An arginine on a helix of the large ribosomal subunit protein uL13 marked the site studied here, pairing with neighbouring aspartates of a 64-residue minibinder. No assay was performed, and all structures and effects on binding were computed predictions.

Target sequence: MLMIMKVYDATDQILGRLSTHVAKDLLKGENVFVVNCEKARLSGNPTVTKEKYLKKRQRGDPRHGPYFPRMPDGVVMRSIRGMLPTKFQKGQKALRRLKVLAGLPKEFEKQELIHLEDADVNRLKCKSISVEELSLWLGAPKRW

Starting binder: ETFEQRMRRVKRMYKRYLAERGGEPKSDEDHMGFLEQLSPDERDAFSNLTVEGLLPDPDDDDDQ

The two are predicted to dock like this:
Amino acid sequence: MLMIMKVYDATDQILGRLSTHVAKDLLKGENVFVVNCEKARLSGNPTVTKEKYLKKRQRGDPRHGPYFPRMPDGVVMRSIRGMLPTKFQKGQKALRRLKVLAGLPKEFEKQELIHLEDADVNRLKCKSISVEELSLWLGAPKRW
Amino acid sequence: ETFEQRMRRVKRMYKRYLAERGGEPKSDEDHMGFLEQLSPDERDAFSNLTVEGLLPDPDDDDDQ
Repeated sequence: MLMIMKVYDATDQILGRLSTHVAKDLLKGENVFVVNCEKARLSGNPTVTKEKYLKKRQRGDPRHGPYFPRMPDGVVMRSIRGMLPTKFQKGQKALRRLKVLAGLPKEFEKQELIHLEDADVNRLKCKSISVEELSLWLGAPKRW
Repeated sequence: ETFEQRMRRVKRMYKRYLAERGGEPKSDEDHMGFLEQLSPDERDAFSNLTVEGLLPDPDDDDDQ
């Protein structure tokens, strides 16, 4: 069975803009993979981002407050989830059509990958940090 | 406006949006309508807010 899908290459893609495009496709009913997710870029001052996220990661609140993910796929997944209406079934179903992967699995090496020109990091007017750099800063074991 | 100032402004926008609706979007179209009004720079800010936990549900990350 040939599966029809879109495969986004997150390399040097601004995470917020990439996430918006991915969310729109998911809501159309398309199956979406995001590969090289660790190479996506988070906008903002790297020092500020690292410090803020480390503080959130170290929170020991036993309440069911938010935990900050440290693995790259978790970071990217959270951004895309925020663009989806996950309170509703349409958003929940859309999220099930998404798979986020670190690196480029062998099965995608000959796959045509989507690079969004309007999400390219060269459009950014501020500093940024890669998801990979942030994850490693937060203590993630490198398994990608 | 710095990126960090933009994050604070977008966070206020989102909190006001939710407050007008009793704390949550009215429908999936309402949620998407909020996002559609944001500029690309504001969507970048919203993404960071989402990752840092503006929205209530954290991922089931496995930190092993």

That arginine, target Arg17, faced Asp41 and Asp44 on the binder's third helix, which continued past target Ser79 and Gly82 to Tyr53. The binder's second helix lay against target Met83, Leu84 and Pro85, and its first helix reached Ser43 and Gly44. Substitutions below all refer to the binder.

When F46Y/E52Q was introduced in the first trial, the predicted verdict for binding was little change. In the third helix, Tyr46 kept the phenylalanine's contact with target Met83 and added a hydrogen bond to the Gly82 backbone. Gln52 gave up the glutamate's salt bridge with target Lys52 and rested on Thr49. Gain and loss may have cancelled, and the starting design was retained.

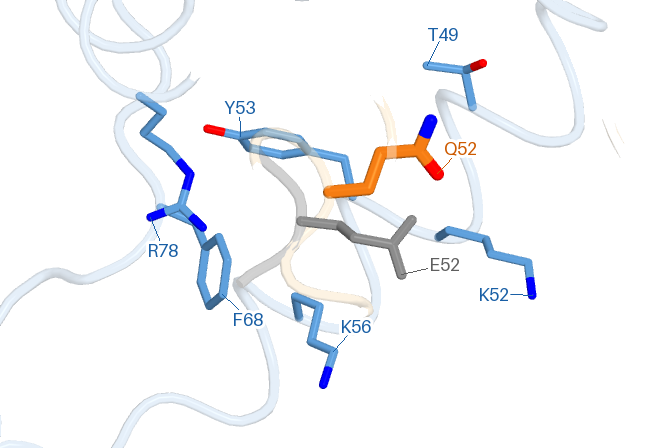
E52Q near target Thr49, Lys52 and Tyr53, with the old side chain gray, the new one orange and target residues blue. The close-ups each come from a single predicted structure, whose polar contacts are dashed; some don't hold up in repeat predictions, and the text doesn't count them.

On the next prediction, D28A/E52Q left binding about the same. Ala28, in the second helix, stayed against target Pro85 and Lys90 but lost the salt bridge to that lysine, which binder Glu29 took over. Gln52 touched target Lys52 without a charge pair. Neither original salt bridge appeared essential.

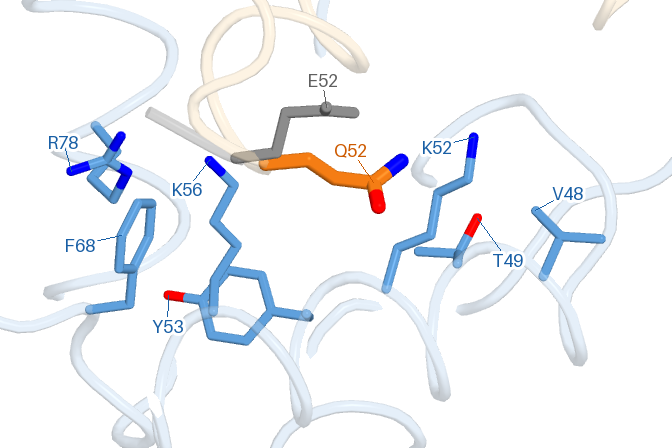
E52Q with target Lys52, Tyr53 and Lys56.

Following D44A/L55M, the target was predicted to be bound far more weakly than by the starting design. Asp44 had lain against target Ile14 and paired with Arg17, whereas alanine only grazed the surface. Loop position 55 made no lasting contact as either residue, so the missing carboxylate was the likelier cause.

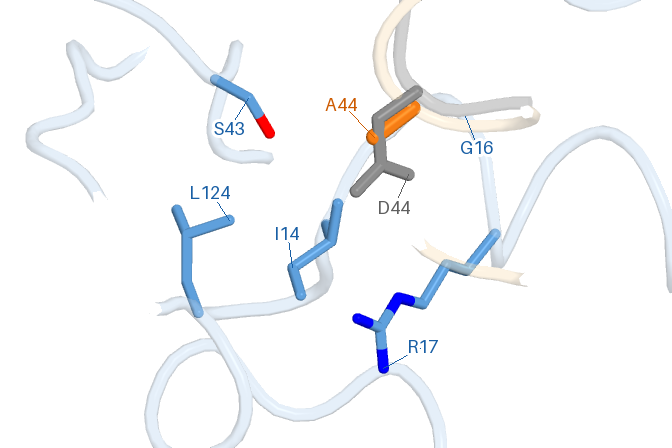
D44A with target Ile14, Gly16 and Arg17.

Evaluation of D28A/F46Y/E52I suggested better binding. Ala28 again sat against target Pro85 and Lys90, and Tyr46 again bonded to the Gly82 backbone. Ile52 replaced the salt bridge with nonpolar contact against target Lys52 and Tyr53, plausibly because a lysine's hydrocarbon stem and an aromatic ring suit a branched aliphatic group. No substitution was tested alone, and all three were carried forward as the best design so far.

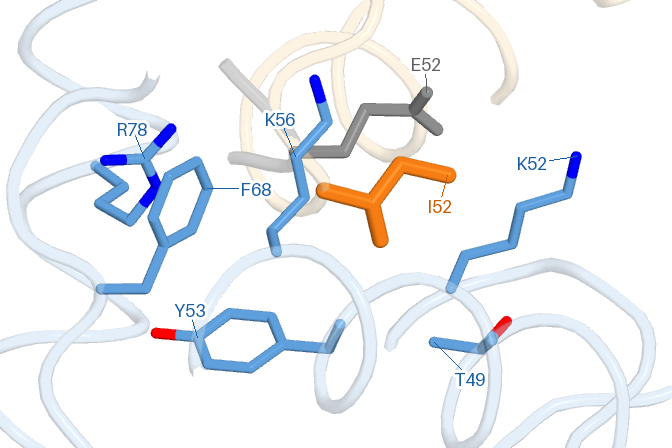
E52I with target Thr49, Lys52 and Tyr53.

As a variant of that design, L35A/R43N/N48F was predicted to be a far weaker binder. Leu35 had covered target Met83, Arg43 had rested on Thr20, and Asn48 had hydrogen-bonded to Thr49 and the Ser43 backbone. The variant could not be placed reliably on the target. Lost nonpolar cover or a bulky ring at a polar position may have outweighed any relief from moving a positive charge away from target Lys24.

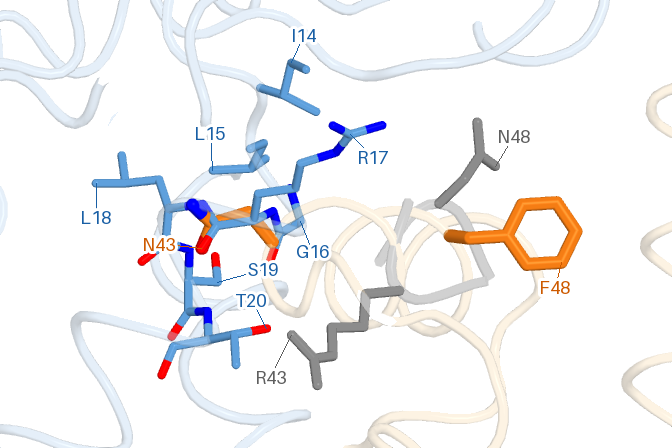
R43N/N48F laid onto the earlier design's pose, near target Gly16, Arg17 and Thr20.

Under S47E/I52L, interaction with the target was predicted to be disfavoured. Glu47 kept the serine's hydrogen bond to target Ser79 but also pressed against Leu15, Gly16 and Met83, largely nonpolar surroundings that probably suited a carboxylate poorly. Leu52 touched the same residues as isoleucine had, while binder His31 lost its bond to the target's Leu84 backbone.

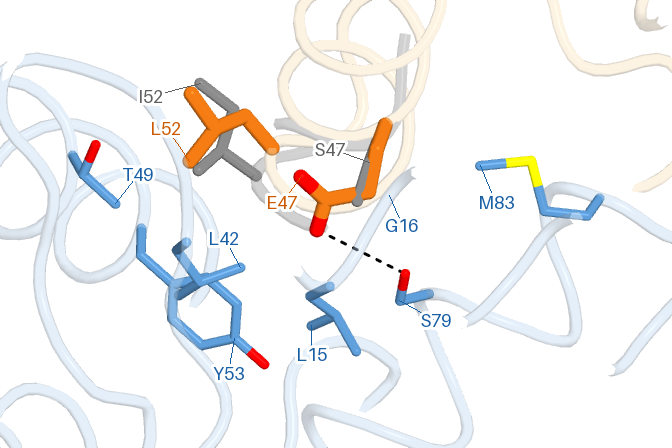
S47E/I52L with target Leu15, Tyr53, Ser79 and Met83.

With F3N/P40L/D62S introduced, the computed verdict was impaired binding. Phe3, in the first helix, had spread over target Ser43, Gly44 and Cys126, which the smaller, polar asparagine scarcely reached. Leu40 met target Arg17 as proline had, and position 62 stayed clear of the target, pointing to the lost ring as the probable cause.

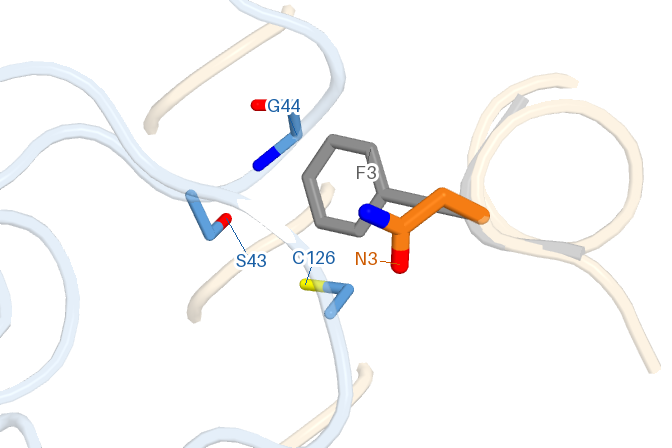
F3N with target Ser43, Gly44 and Cys126.

The next prediction indicated that F3M/H31D/D60N would weaken binding. Met3 reached target Ser43 and Gly44 but not Cys126. In the second helix, Asp31 retained contact with target Pro85 but lost the histidine's hold on Leu84, as might be expected of a side chain unable to donate a hydrogen bond to a backbone carbonyl. Asn60 lost only a faint contact with target His64.

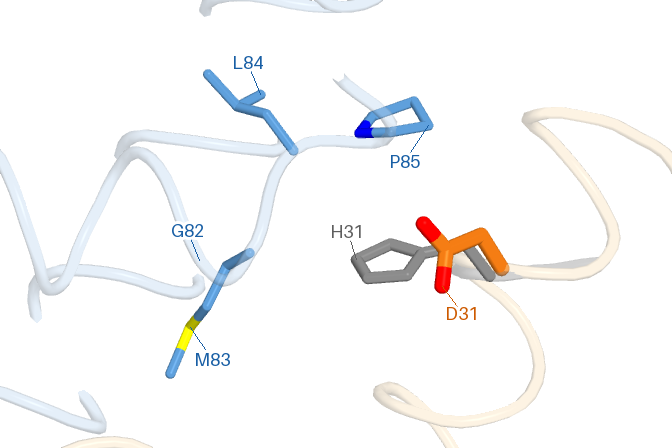
H31D with target Gly82, Leu84 and Pro85.

Following P25L/P56L, the target was predicted to be bound more strongly than by the best design so far. Both substitutions removed loop prolines. Pro25 had leaned on target Phe88, whereas Leu25 formed a backbone hydrogen bond with Lys87, and binder His31 regained a bond to the target's Gly82 backbone. Replacing proline frees a backbone amide and relaxes a loop, which may explain the gain, although position 56 had no lasting target contact either way. Both leucines were carried forward.

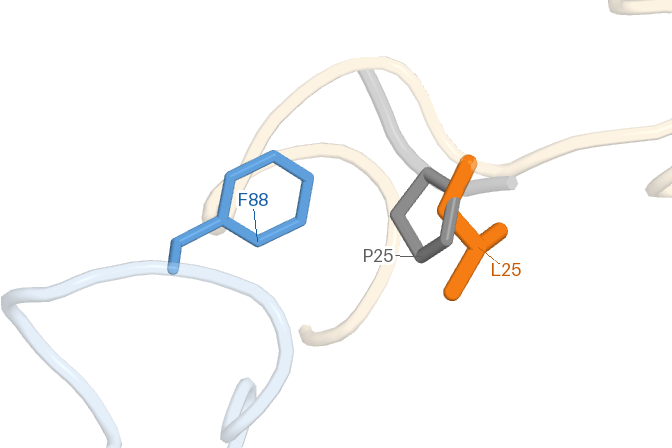
P25L beside target Phe88.

Modelling A28E/L56D suggested poorer binding. Glu28 touched target Pro85 and Lys90, but formed no salt bridge and lost the contact Ala28 now made with Phe88. Asp56 only brushed target Arg63 and His64. Farther away, binder Asp44 and Pro40 parted from target Arg17, a potentially costly shift that the local contacts did not explain.

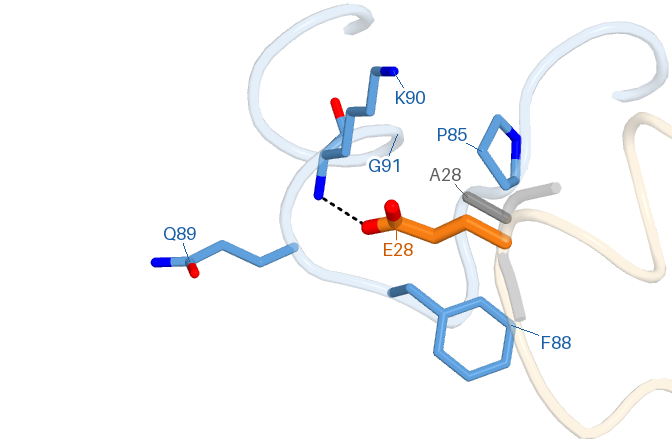
A28E with target Pro85, Phe88 and Lys90.

Relative to the best design so far, E4Q/E24L was predicted to be about as effective a binder. Gln4, in the first helix, lost the hydrogen bond to the target's Asn45 backbone, and Leu24 lost a loop salt bridge with target Lys87. Binder Asn48 regained a bond to target Thr49. Both glutamates seemed dispensable, but the variant was not adopted.

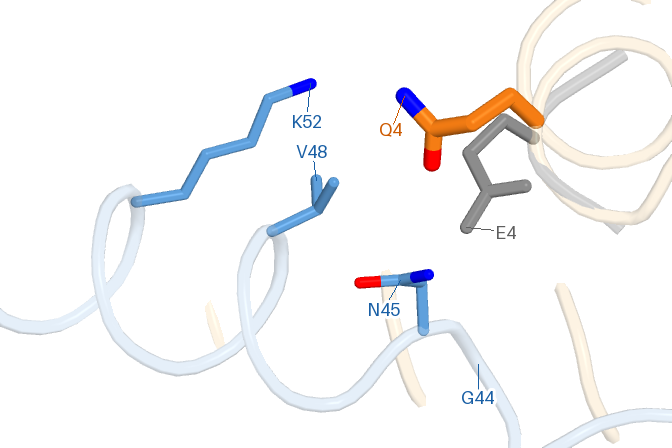
E4Q with target Asn45, Val48 and Lys52.

Under A28W/G53L, the modelled interaction was disfavoured. Trp28 reached the same target residues as alanine despite its bulk. Leu53, just past the third helix, kept the backbone bond to target Lys56 and added contact with Phe68 and Arg78, but binder Thr50 and Val51 each lost an interaction with Arg78. A side chain in place of glycine may have displaced the helix end.

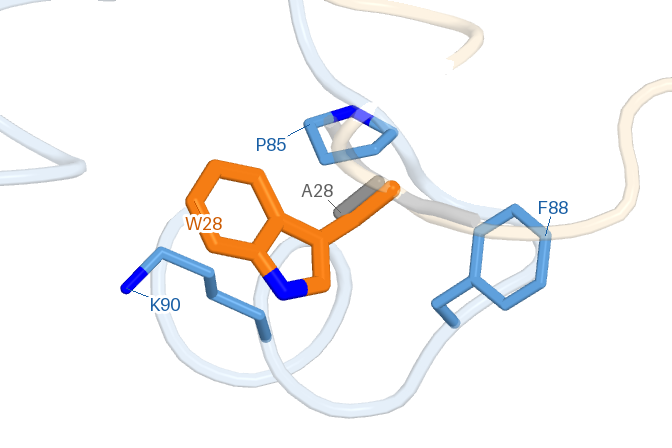
A28W with target Pro85, Phe88 and Lys90.

When E24M/K26Q/L54E was introduced, the predicted verdict was essentially no change. Among these loop residues, Met24 lost the salt bridge with target Lys87, Gln26 skimmed Phe88 as lysine had, and Glu54 gained a salt bridge with target Lys52. One peripheral charge pair apparently substituted for another, and the best design so far stood.

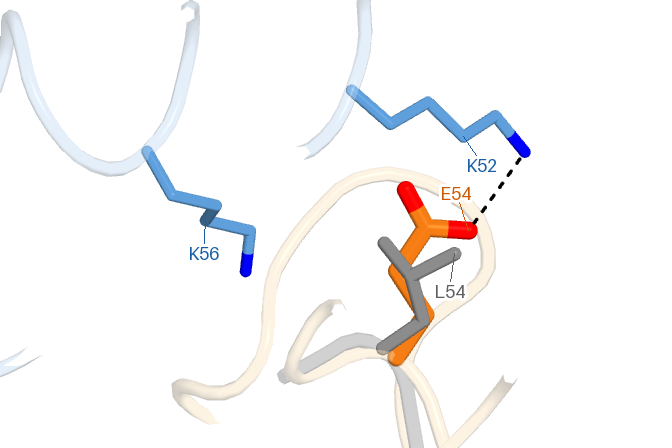
L54E with target Lys52 and Lys56.

According to the prediction, E4L/L25Q made binding weaker. Leu4 lost the bond to target Asn45 and found no other partner. Gln25 leaned on target Phe88, as proline once had, and lacked the backbone bond to Lys87. Since losing the Asn45 bond had been tolerated earlier, position 25 was the likelier cause. Glutamine also has a free backbone amide, so removing proline was apparently not enough to secure the Lys87 bond.

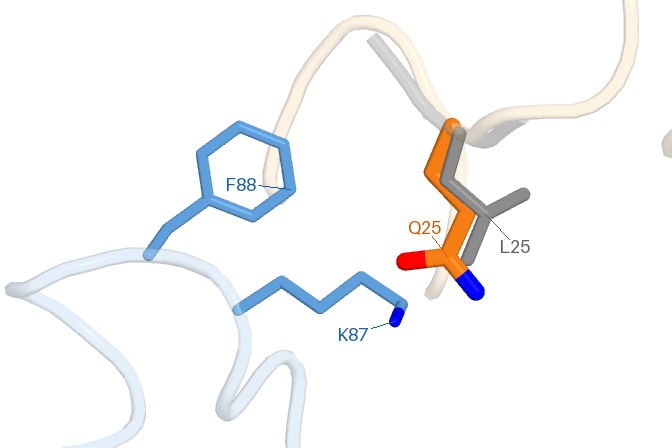
L25Q with target Lys87 and Phe88.

Following H31F/T50A/I52F, the target was expected to be bound less well. Phe31 covered target Met83, Leu84 and Pro85 but could not reproduce the histidine's hydrogen bonds to the Gly82 and Leu84 backbone. Ala50 kept its backbone bond to target Arg78 while losing contact with Gly82. Phe52 left target Lys52 and Tyr53 for Leu134, staying against Thr49. Any of these changes could have contributed.

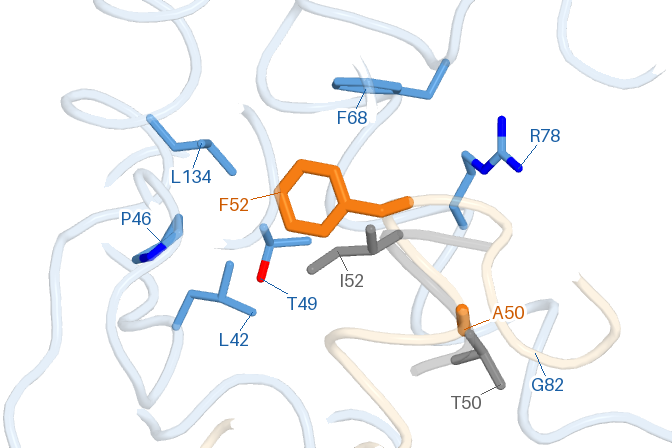
T50A/I52F with target Thr49, Arg78, Gly82 and Leu134.

Evaluation of F3V/V51Q suggested much poorer binding. Val3 still touched the same target residues as phenylalanine. Val51, late in the third helix, had nestled among target Leu42, Tyr53, Arg78 and Ser79, whereas glutamine kept only the Ser79 contact and the backbone bond to Arg78. A longer, polar side chain probably fitted this partly nonpolar recess badly.

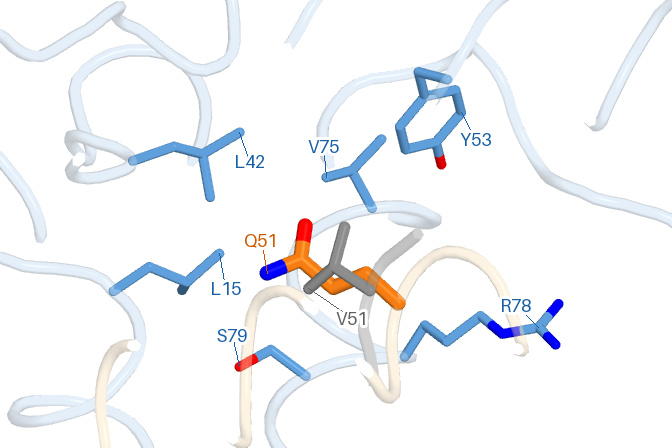
V51Q with target Leu42, Tyr53, Arg78 and Ser79.

As a variant of the best design so far, F3V/E4W/Y46Q was predicted to be a much weaker binder. Val3 here missed target Cys126, and Trp4 exchanged the Asn45 bond for contact with target Lys52. Gln46 preserved the hydrogen bond to target Gly82 and still touched Met83, but no longer lay across Gly82. The loss of aromatic surface at both 3 and 46 may have mattered, though neither was isolated.

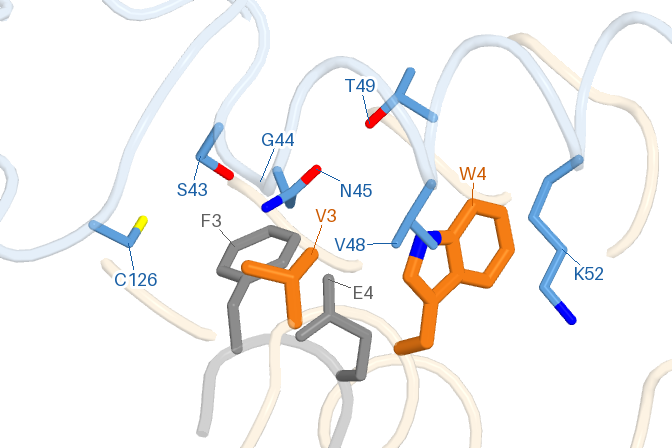
F3V/E4W with target Ser43, Gly44, Lys52 and Cys126.

Under S47E/I52L/D57Q, the computed interaction was strongly disfavoured. Glu47 again pressed against target Leu15, Gly16 and Met83, this time without the Ser79 bond. Leu52 lost contact with target Thr49, and Gln57 reduced a loop salt bridge with Lys56 to a hydrogen bond. The result agreed with the earlier S47E/I52L trial, without separating the two substitutions.

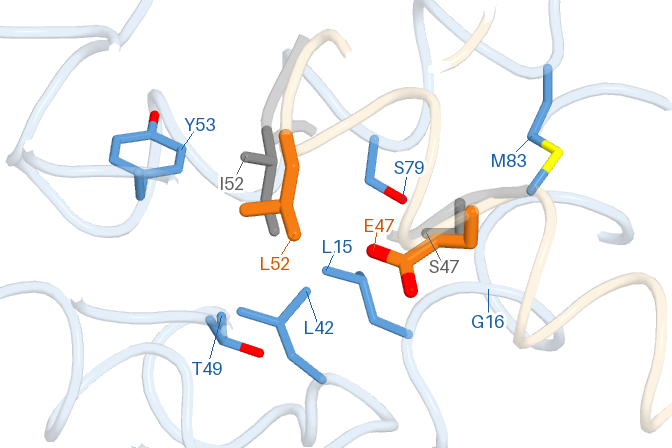
S47E/I52L with target Leu15, Thr49, Ser79 and Met83.

The best design overall carried P25L/D28A/F46Y/E52I/P56L. It was predicted to bind far better than the starting design, with a confidently modelled interface.

Final binder: ETFEQRMRRVKRMYKRYLAERGGELKSAEDHMGFLEQLSPDERDAYSNLTVIGLLLDPDDDDDQ

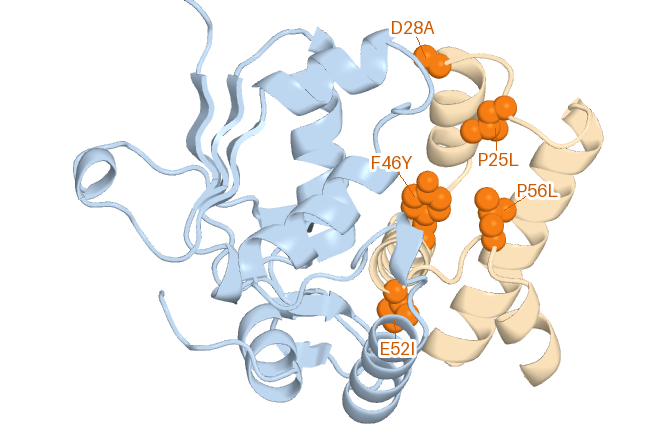
The whole final complex, with the target pale blue, the binder pale orange and side chains that differ from the start as orange spheres.

Although substitutions were always tested in groups, the predictions favoured an interface carried by the binder's third helix. There they favoured an acidic residue at 44 facing target Arg17, an aromatic at 46 over Gly82 and Met83, and small polar side chains at 47 and 48 for Ser79 and the Ser43 backbone. Compact branched residues suited the helix end, with Val51 against target Leu42 and Tyr53 and Ile52 against Lys52 and Tyr53, followed by glycine at 53.

Elsewhere in the binder, the predictions favoured Phe3 over target Gly44 and Cys126, His31 bonding to the Gly82 and Leu84 backbone, Leu35 on Met83, a small residue at 28 and leucines at 25 and 56. The glutamates at 4 and 24 appeared optional. The changes to avoid, judging from the variants predicted to bind less well, were removing the carboxylate at 44, placing one at 31 or 47, shrinking the aromatics, making 51 polar, and adding bulk at 48 or 53.